# A minibinder against a Companilactobacillus futsaii protein

The starting design is a 92-residue minibinder that lays a helix and a β-sheet against an NAD(P)-binding domain-containing protein from Companilactobacillus futsaii.

Starting binder: EKVYPAWIFFPDDDEEAEELRETIEEDMEDAKELLEENGIEVEEIYEAAEDAERVYVAALEVDLEDLEEVIEALLRRGGGRAARAFGFVPLN

Target: MQELHLKRLIFMVAMGIYNEIPASVCVQDNVDNNPAQIHNLRAAKVIEASSLDYTFLRPGFLIPGPDSVVITHRGENVSGNTTTISSVGAVAVQLVTGNLQASRDSFGLNQPTTKKI

Predicted complex (target, then binder):
């Protein structure tokens, strides 16, 4: 068994593992409606039961675009179902470097509202 | 400083574990090739989980300064398989 001593984990799951996608966005990706999400939910539950200092990232459908993200937490509905790839990268780096603190927390990664443009 | 982008998954049984392992190993080889083509040197690190016998971790070792480019390259490459069950382990 190779020792990769896991103490801190930033782990990507997906929007919908808490059924947090509202009907106005896309309920078919919620775990109740999408069996593929069961693996993400199971992984989250195992990690939550561990002593790991975890942070979950819950992106939606990945698209190209600017590094521009609105974070929602566990217990909040997400505001959309897409996430730019650059936003995932930027948030992950901020978590690794400590510029963003999120001990045992879960971030929905939402796009900013753009309806005026 | 070294960081470890990793595929981490928790299969229900040995059948699922083998299926996912094969898929992840393929994705990991593709990821290594992609990153090396972009001038990012990586090493593969494999670990079968020990605390829960069906936790599988397959990781790359990259420099922190490259991490954002690594994440973006991996996600941009990925059709559905690479978009899930992916972790980052900032080890020291």
């Amino acid at each position: 068994m190779q020792e990769l001593h896991l103490k801190r984990l930033i782990f990507m799951v997906a929007m919908g593992i808490y059924n947090e996608i509202p009907a106005s966005v896309c309920v078919q990706d919620n775990v109740d409606n999408n069996p593929a999400q069961i693996h993400n939910l199971r992984a989250a539950k195992v990690i939550e039961a561990s002593s790991l200092d975890y942070t979950f990232l819950r992106p939606g459908f990945l698209i190209p675009g600017p590094d521009s993200v609105v974070i929602t937490h566990r217990g909040e509905n997400v505001s959309g179902n897409t996430t730019t790839i650059s936003s995932v990268g930027a948030v992950a780096v901020q978590l690794v470097t400590g510029n963003l603190q999120a001990s045992r927390d879960s971030f929905g990664l939402n796009q900013p509202t753009t309806k005026k443009i | 400083e070294k960081v470890y982008p990793a595929w981490i998954f928790f299969p229900d049984d040995d059948e699922e574990a083998e299926e996912l392992r094969e898929t992840i190993e393929e994705d990991m080889e593709d990821a290594k090739e992609l990153l090396e083509e972009n001038g990012i040197e990586v090493e593969e690190i494999y670990e079968a989980a020990e605390d829960a016998e069906r936790v599988y971790v397959a990781a790359l070792e990259v420099d922190l300064e490259d991490l954002e480019e690594v994440i973006e390259a991996l996600l941009r490459r990925g059709g559905g398989r690479a978009a899930r069950a992916f972790g980052f382990v900032p080890l020291n």

The binder's fourth strand makes backbone hydrogen bonds from Phe86 and Phe88 to target Met12 and Ile10. Its second helix runs along the target helix spanning Ile85 to Thr97, while binder Ile8 and Phe10 cover nonpolar patches nearby. All structures and binding effects here are computed from a model of the interface, not measured.

Each variant is compared with the baseline, the best design so far. Mutations are always in the binder, and target residues are labelled as such.

## The first strand and second helix

Q: Say we engineer I8L+A48N+A83L into the binder. Gain, loss, or no real change in binding?

A: No real change is predicted. Leu8 covers target Leu9 and Phe11 as isoleucine does, Asn48 has no lasting contact, and loop residue 83 still only grazes target Met12. The starting design remains the baseline.

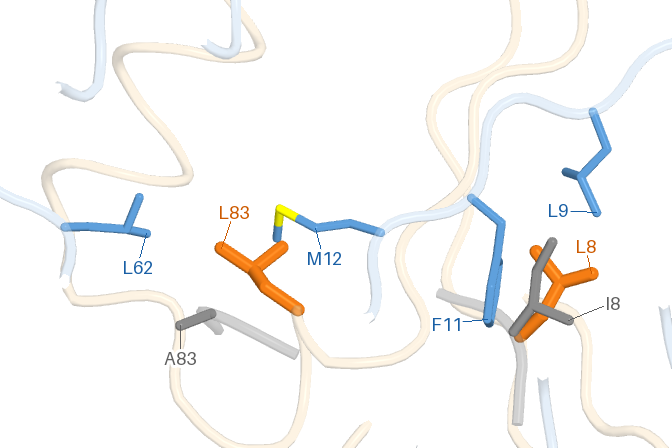
I8L and A83L, with old side chains in gray, new ones in orange, and target Leu9, Phe11, Met12 and Leu62 in blue. Throughout, dashed lines are the polar contacts of just the one model drawn; only those that persist from model to model count as bonds in the text.

Q: Does D12E+E47Q+E68K+F88I strengthen or weaken the complex?

A: It strengthens the modelled complex and becomes the baseline. On the second helix, Glu68 sits near the like charge of target Asp67. Lys68 forms a salt bridge there, hydrogen-bonds to target Ser86 and adds contact with target Ala90. Gln47, on the second strand, gains a hydrogen bond to the backbone of target Leu4. Glu12 keeps the salt bridge to target Arg42, and Ile88 keeps the pairing with target Ile10. The charge reversal is a plausible cause, but it is not tested alone.

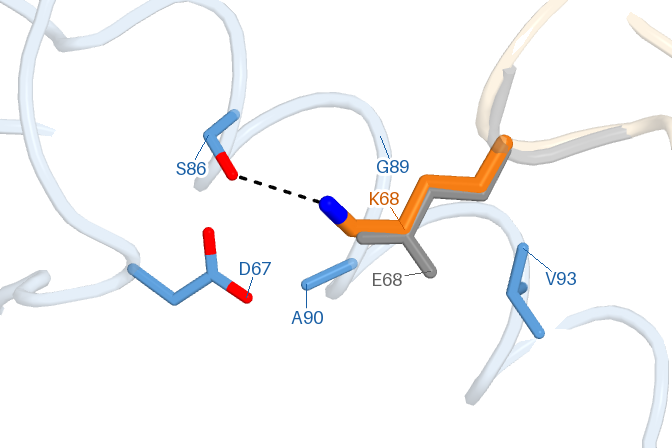
E68K beside target Asp67, Ser86, Gly89, Ala90 and Val93.

Q: Any binding penalty from L67Y?

A: Yes, a predicted penalty, so Leu67 stays. Leucine rests on target Val93 and Val96, and tyrosine also reaches target Ala92. However, the binder's fourth strand loses its backbone bonds to target Ile10 and Met12. The larger ring may wedge the partners apart.

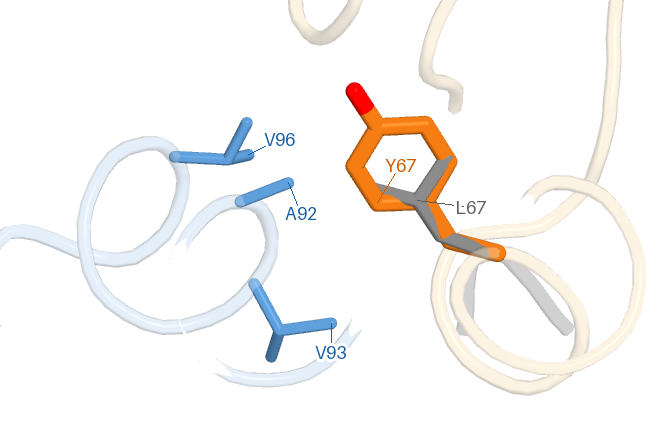
L67Y with target Ala92, Val93 and Val96.

Q: Does I71E+E72A+R76K make the binder bind better?

A: No, predicted binding is far worse, and the set is dropped. Ile71 lies over target Gly89, which Glu71 hardly reaches. Ala72 gives up the hydrogen bond to target Ser86 and most contact with target Ile85, while position 76 stays marginal. A glycine leaves a flat spot that suits nonpolar cover, so a charge there may be costly, though the mutations cannot be separated.

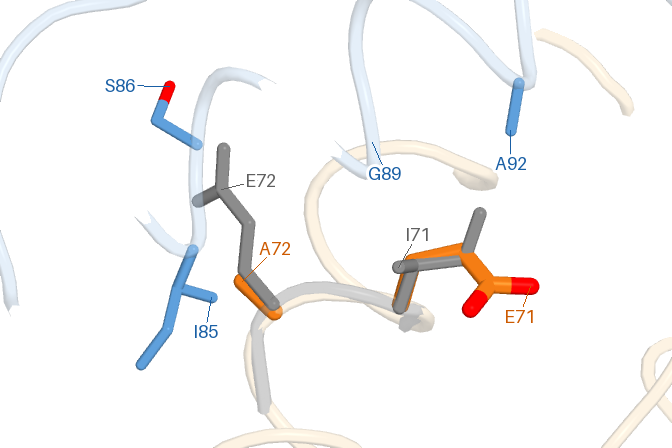
I71E and E72A with target Ile85, Ser86, Gly89 and Ala92.

## The sheet and neighbouring loops

Q: Say we introduce E16A+K68T+R81E+I88F. Gain, loss, or no real change?

A: A large predicted loss, so the baseline holds. Thr68 loses the salt bridge to target Asp67, and Glu81 loses arginine's bridge to target Asp29 and its contact with target Phe61. The binder shifts, with the Phe88 backbone bonding to target Arg8 instead of Ile10. Position 16 has no steady contact either way. Removing basic residues that face target acids probably contributes.

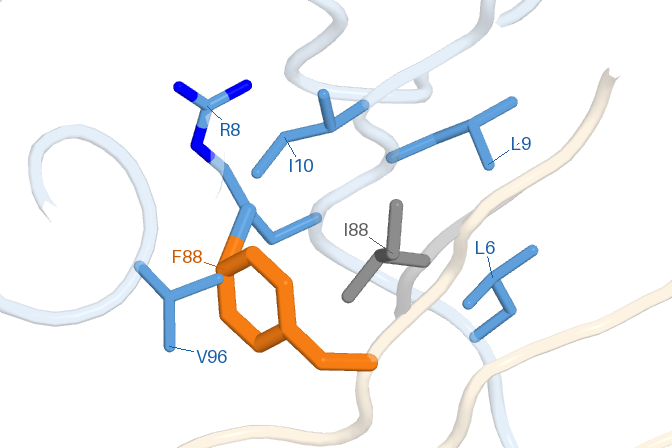
I88F near target Arg8, Ile10 and Val96, with the old binder overlaid on the new pose.

Q: Does Q47F+E61K+V89L strengthen or weaken the complex?

A: Neither, in the prediction, and none is kept. Phe47 still meets target Leu4 but cannot make glutamine's hydrogen bond. Lys61 loses a faint contact with target Gln2, while Leu89 touches target Leu9 as well as Leu6. Small gains and losses may cancel.

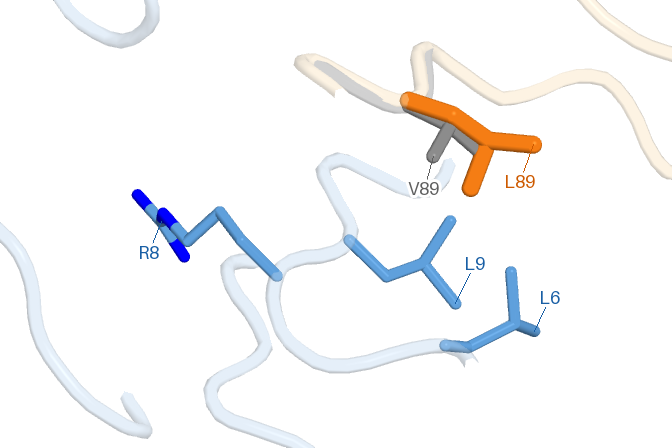
V89L with target Leu6, Arg8 and Leu9.

Q: Any binding penalty from I8E?

A: Yes, a large computed penalty, so Ile8 stays. Isoleucine sits against target Leu9, whereas glutamate finds no lasting partner. The binder moves, losing contact between its Tyr4 and target Leu4 and the salt bridge from its Glu12 to target Arg42. With leucine tolerated earlier, this position appears to need a nonpolar side chain.

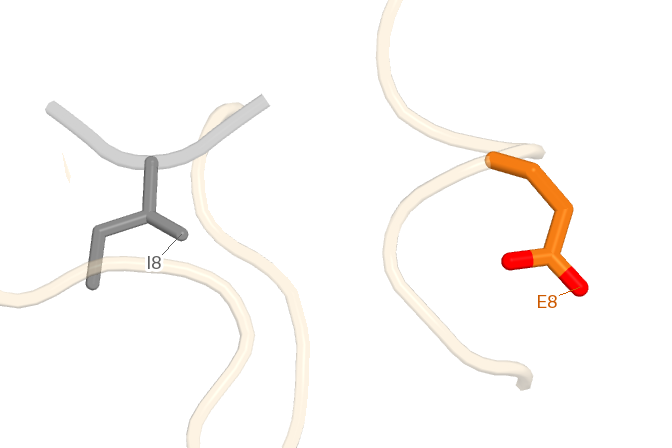
I8E, with the old binder overlaid on the new pose and no target residue near enough to draw.

Q: Does I71V+A82E+A85M make the binder bind better?

A: No, predicted binding stays about the same, as does the baseline. Val71 still covers target Gly89 and also meets target Val88. In the loop, Glu82 loses alanine's contact with target Met12, while Met85 settles against target Phe11. A smaller nonpolar residue seems acceptable at 71.

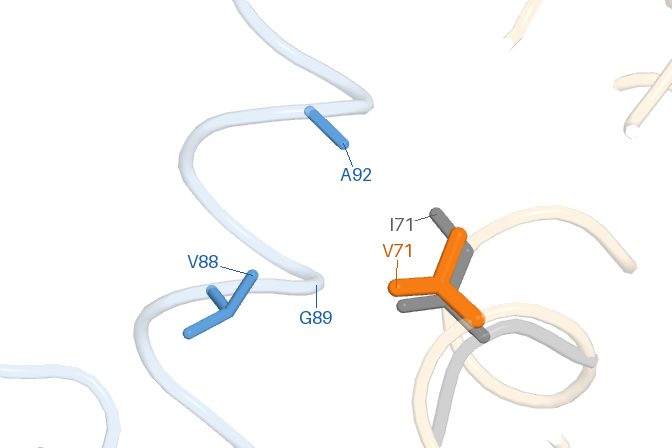
I71V with target Val88, Gly89 and Ala92.

Q: Say we engineer in G80V. Gain, loss, or no real change?

A: No real change is expected, and Gly80 stays. This loop glycine makes a backbone hydrogen bond with target Leu62 that valine loses, which suggests the bond is dispensable.

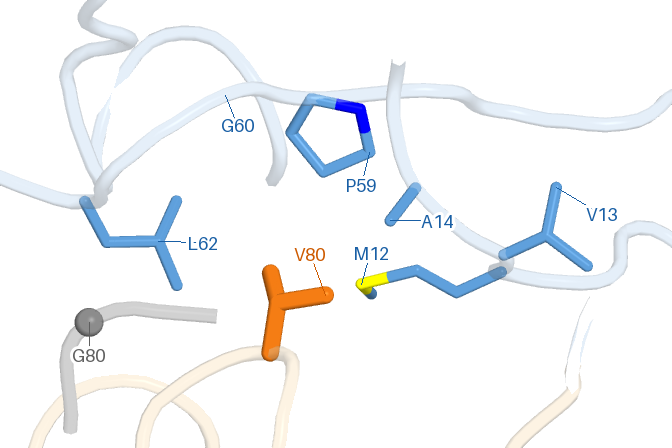
G80V near target Met12, Pro59, Gly60 and Leu62, with the old binder overlaid on the new pose.

Q: Does F10I+G80D+F86L+G87A strengthen or weaken the complex?

A: It weakens the modelled complex and is set aside. Ile10 lacks phenylalanine's contact with target Ile47, though it gains a backbone hydrogen bond to target Arg42. Asp80 loses the bond to target Leu62. The binder shifts and its fourth strand changes register: Leu86 and Ala87 now bond to target Ile10 in place of binder Ile88, and binder Arg84 pairs with target Met12. This realignment may fit less well, but no single mutation can be blamed.

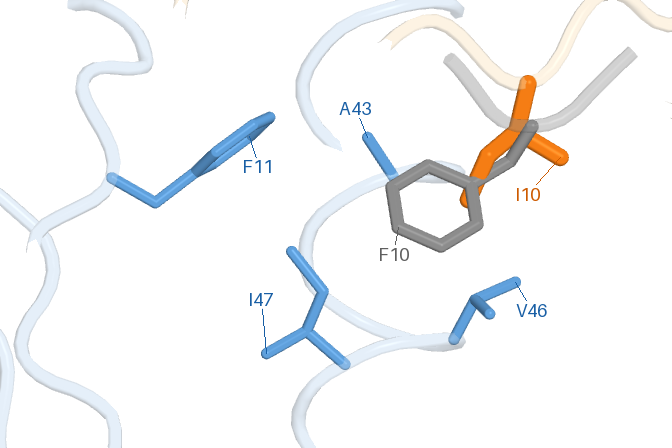
F10I with target Phe11, Ala43, Val46 and Ile47.

Q: Any binding penalty from V3E+F10Y+P11F?

A: Yes, a predicted penalty, and the baseline holds. Tyr10 keeps target Ala43 and Val46 but loses target Ile47, perhaps because its hydroxyl suits this nonpolar patch poorly. Glu3 loses a light touch on target Val96, and position 11 stays out of contact. Both replacements of Phe10 lose the same contact, though neither is tested alone.

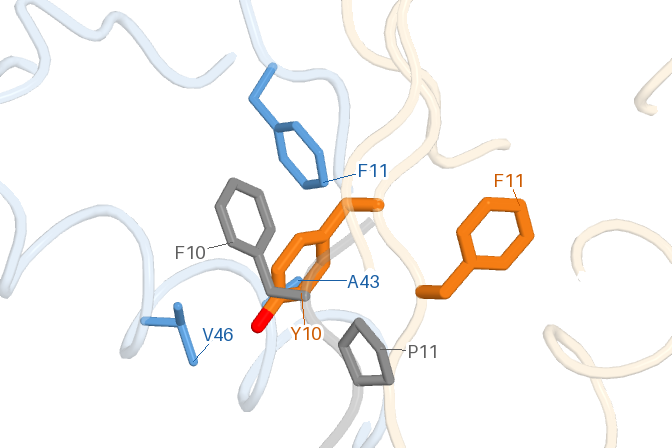
F10Y and P11F near target Phe11, Ala43 and Val46, with the old binder overlaid on the new pose.

## Around the target's N-terminal segment

Q: Does V89W make the binder bind better?

A: No, it is predicted to bind worse, so Val89 stays. Valine rests on target Leu6 from the fourth strand. Tryptophan reaches target Leu9 and Leu52 instead, and binder Tyr4 loses target Leu4. Since a variant with leucine here is tolerated, the indole may simply be too bulky.

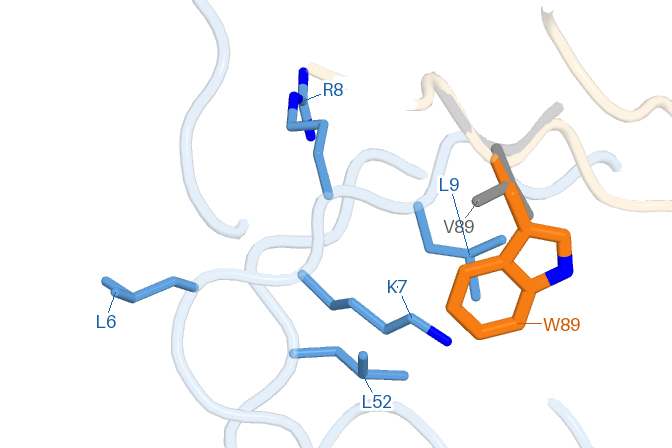
V89W with target Leu6, Leu9 and Leu52.

Q: Say we introduce A48V+A49E+E50S. Gain, loss, or no real change?

A: A predicted gain, and this becomes the baseline. These second-strand positions previously have no steady contact. Now Val48 meets target Leu4, Ser50 meets target Leu6, and the Glu49 backbone hydrogen-bonds to both leucines. The new strand pairing plausibly outweighs placing Glu49 near the like charge of target Glu3, though which mutation enables it is unknown.

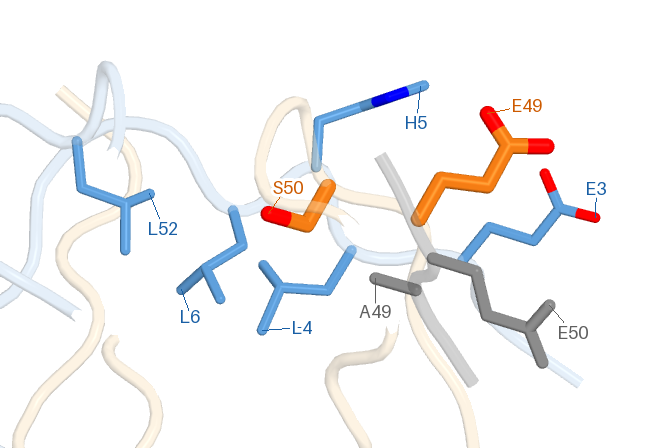
A49E and E50S near target Glu3, Leu4, His5 and Leu6, with the old binder overlaid on the new pose.

Q: Does V57L strengthen or weaken the complex?

A: Neither, as modelled, so Val57 stays. On the third strand, valine brushes target Leu6, while leucine leans on target Leu4. Binder Val89 loses its own contact with that residue, so one contact may just replace another.

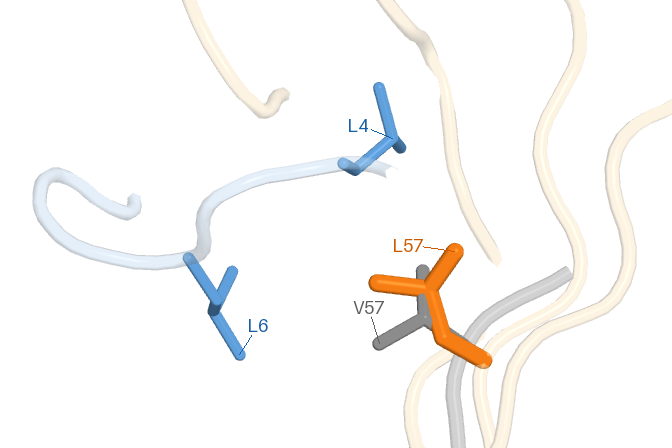
V57L with target Leu4 and Leu6.

Q: Any binding penalty from I88Y?

A: Yes, a computed penalty, and Ile88 stays. Tyrosine loses both the backbone bond and the packing with target Ile10, and only skims target Arg8 and Val96. Phenylalanine makes that bond in the starting design, so a ring alone does not prevent pairing. The added hydroxyl or the changed surroundings may be responsible.

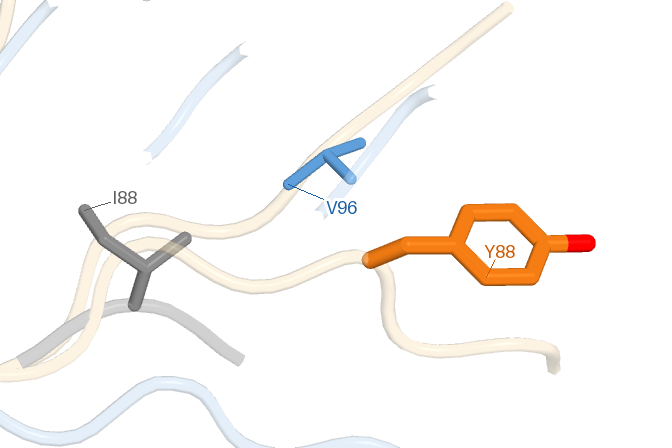
I88Y near target Val96, with the old binder overlaid on the new pose.

Q: Does E43P make the binder bind better?

A: No, predicted binding is far worse, so Glu43 stays. Neither residue holds a target contact, so the contacts do not explain this. Proline lacks a backbone NH and may distort the binder's second strand.

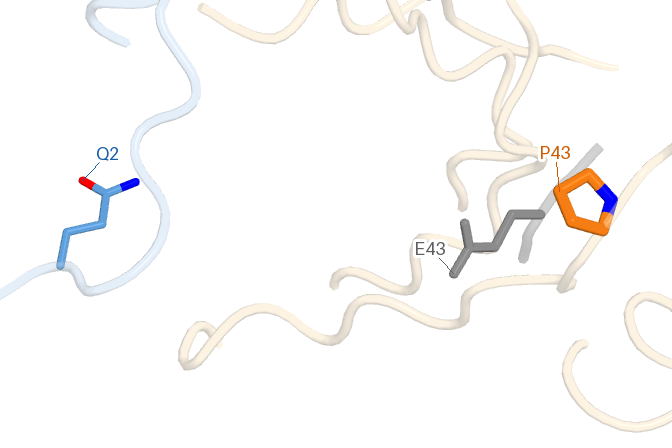
E43P with target Gln2.

Q: Say we engineer in E61L. Gain, loss, or no real change?

A: A predicted gain, and Leu61 joins the baseline. On the third strand, glutamate scarcely reaches target Gln2, while leucine packs against it. Binder Val3 also gains contact with target Val96 as binder Leu67 loses it. Lysine finds no partner here in an earlier variant, so an uncharged side chain may lie better against the glutamine.

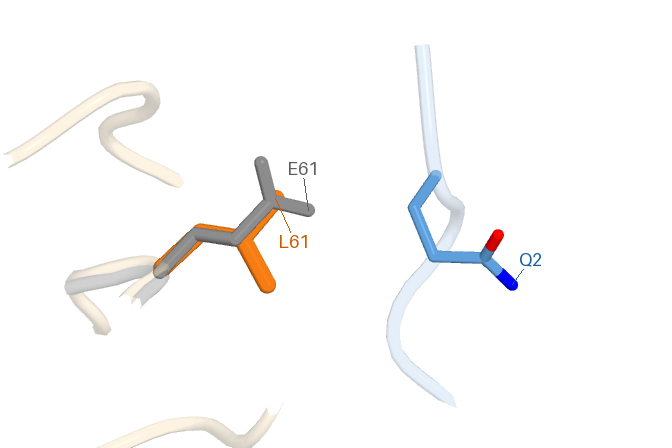
E61L with target Gln2.

Q: Does I8L+A83R+F86L strengthen or weaken the complex?

A: It weakens the predicted complex and is not kept. Leu8 retains target Leu9 and Phe11, and Leu86 retains the backbone bond to target Met12. Arg83 loses a faint contact with that methionine, while binder Ala82 and Arg84 lose target Met12 and His39, respectively. The loop may be disturbed. I8L is tolerated earlier, which points tentatively to A83R or F86L.

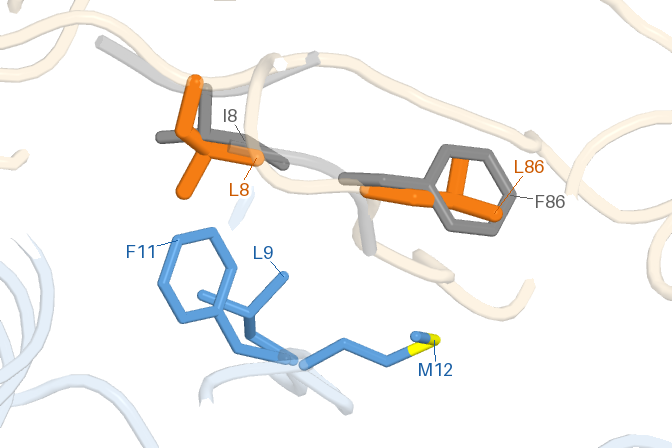
I8L and F86L with target Leu9, Phe11 and Met12.

## The whole interface

The best design carries D12E+E47Q+A48V+A49E+E50S+E61L+E68K+F88I. It is predicted to bind far better than the start, with a confidently modelled interface.

Final binder: EKVYPAWIFFPEDDEEAEELRETIEEDMEDAKELLEENGIEVEEIYQVESDAERVYVAALLVDLEDLKEVIEALLRRGGGRAARAFGIVPLN

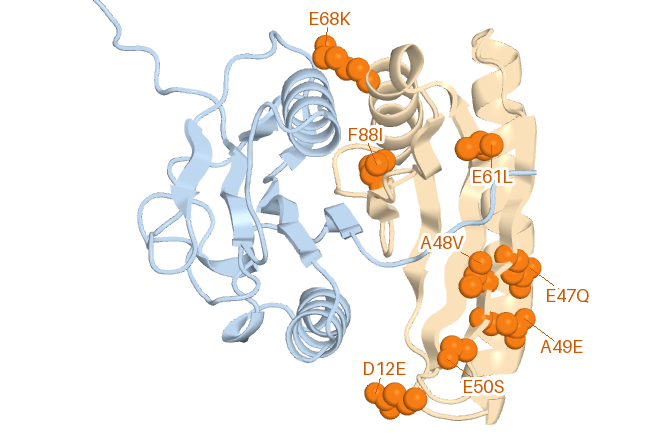
The final complex, with the target pale blue, the binder pale orange and side chains that differ from the start as orange spheres.

The predictions favor backbone pairing in two places: binder Phe86 and Ile88 with target Met12 and Ile10, and the binder's second strand with the target's N-terminal segment.

Around that pairing, they favor well-fitted nonpolar side chains: isoleucine or leucine at 8, phenylalanine at 10, leucine at 61 and 67, isoleucine or valine at 71, and valine or leucine at 89. Binder Leu75, never varied, fills a patch around target Met12 and Leu62. Basic residues at 68 and 81 complement target Asp67 and Asp29. The evidence for those charges, like that for positions 10 and 71, comes from combined mutations.

The predictions disfavor an acid at 8 and probably at 71, tyrosine at 67 or 88, tryptophan at 89, and proline at 43, even though that strand position has no steady contact with the target.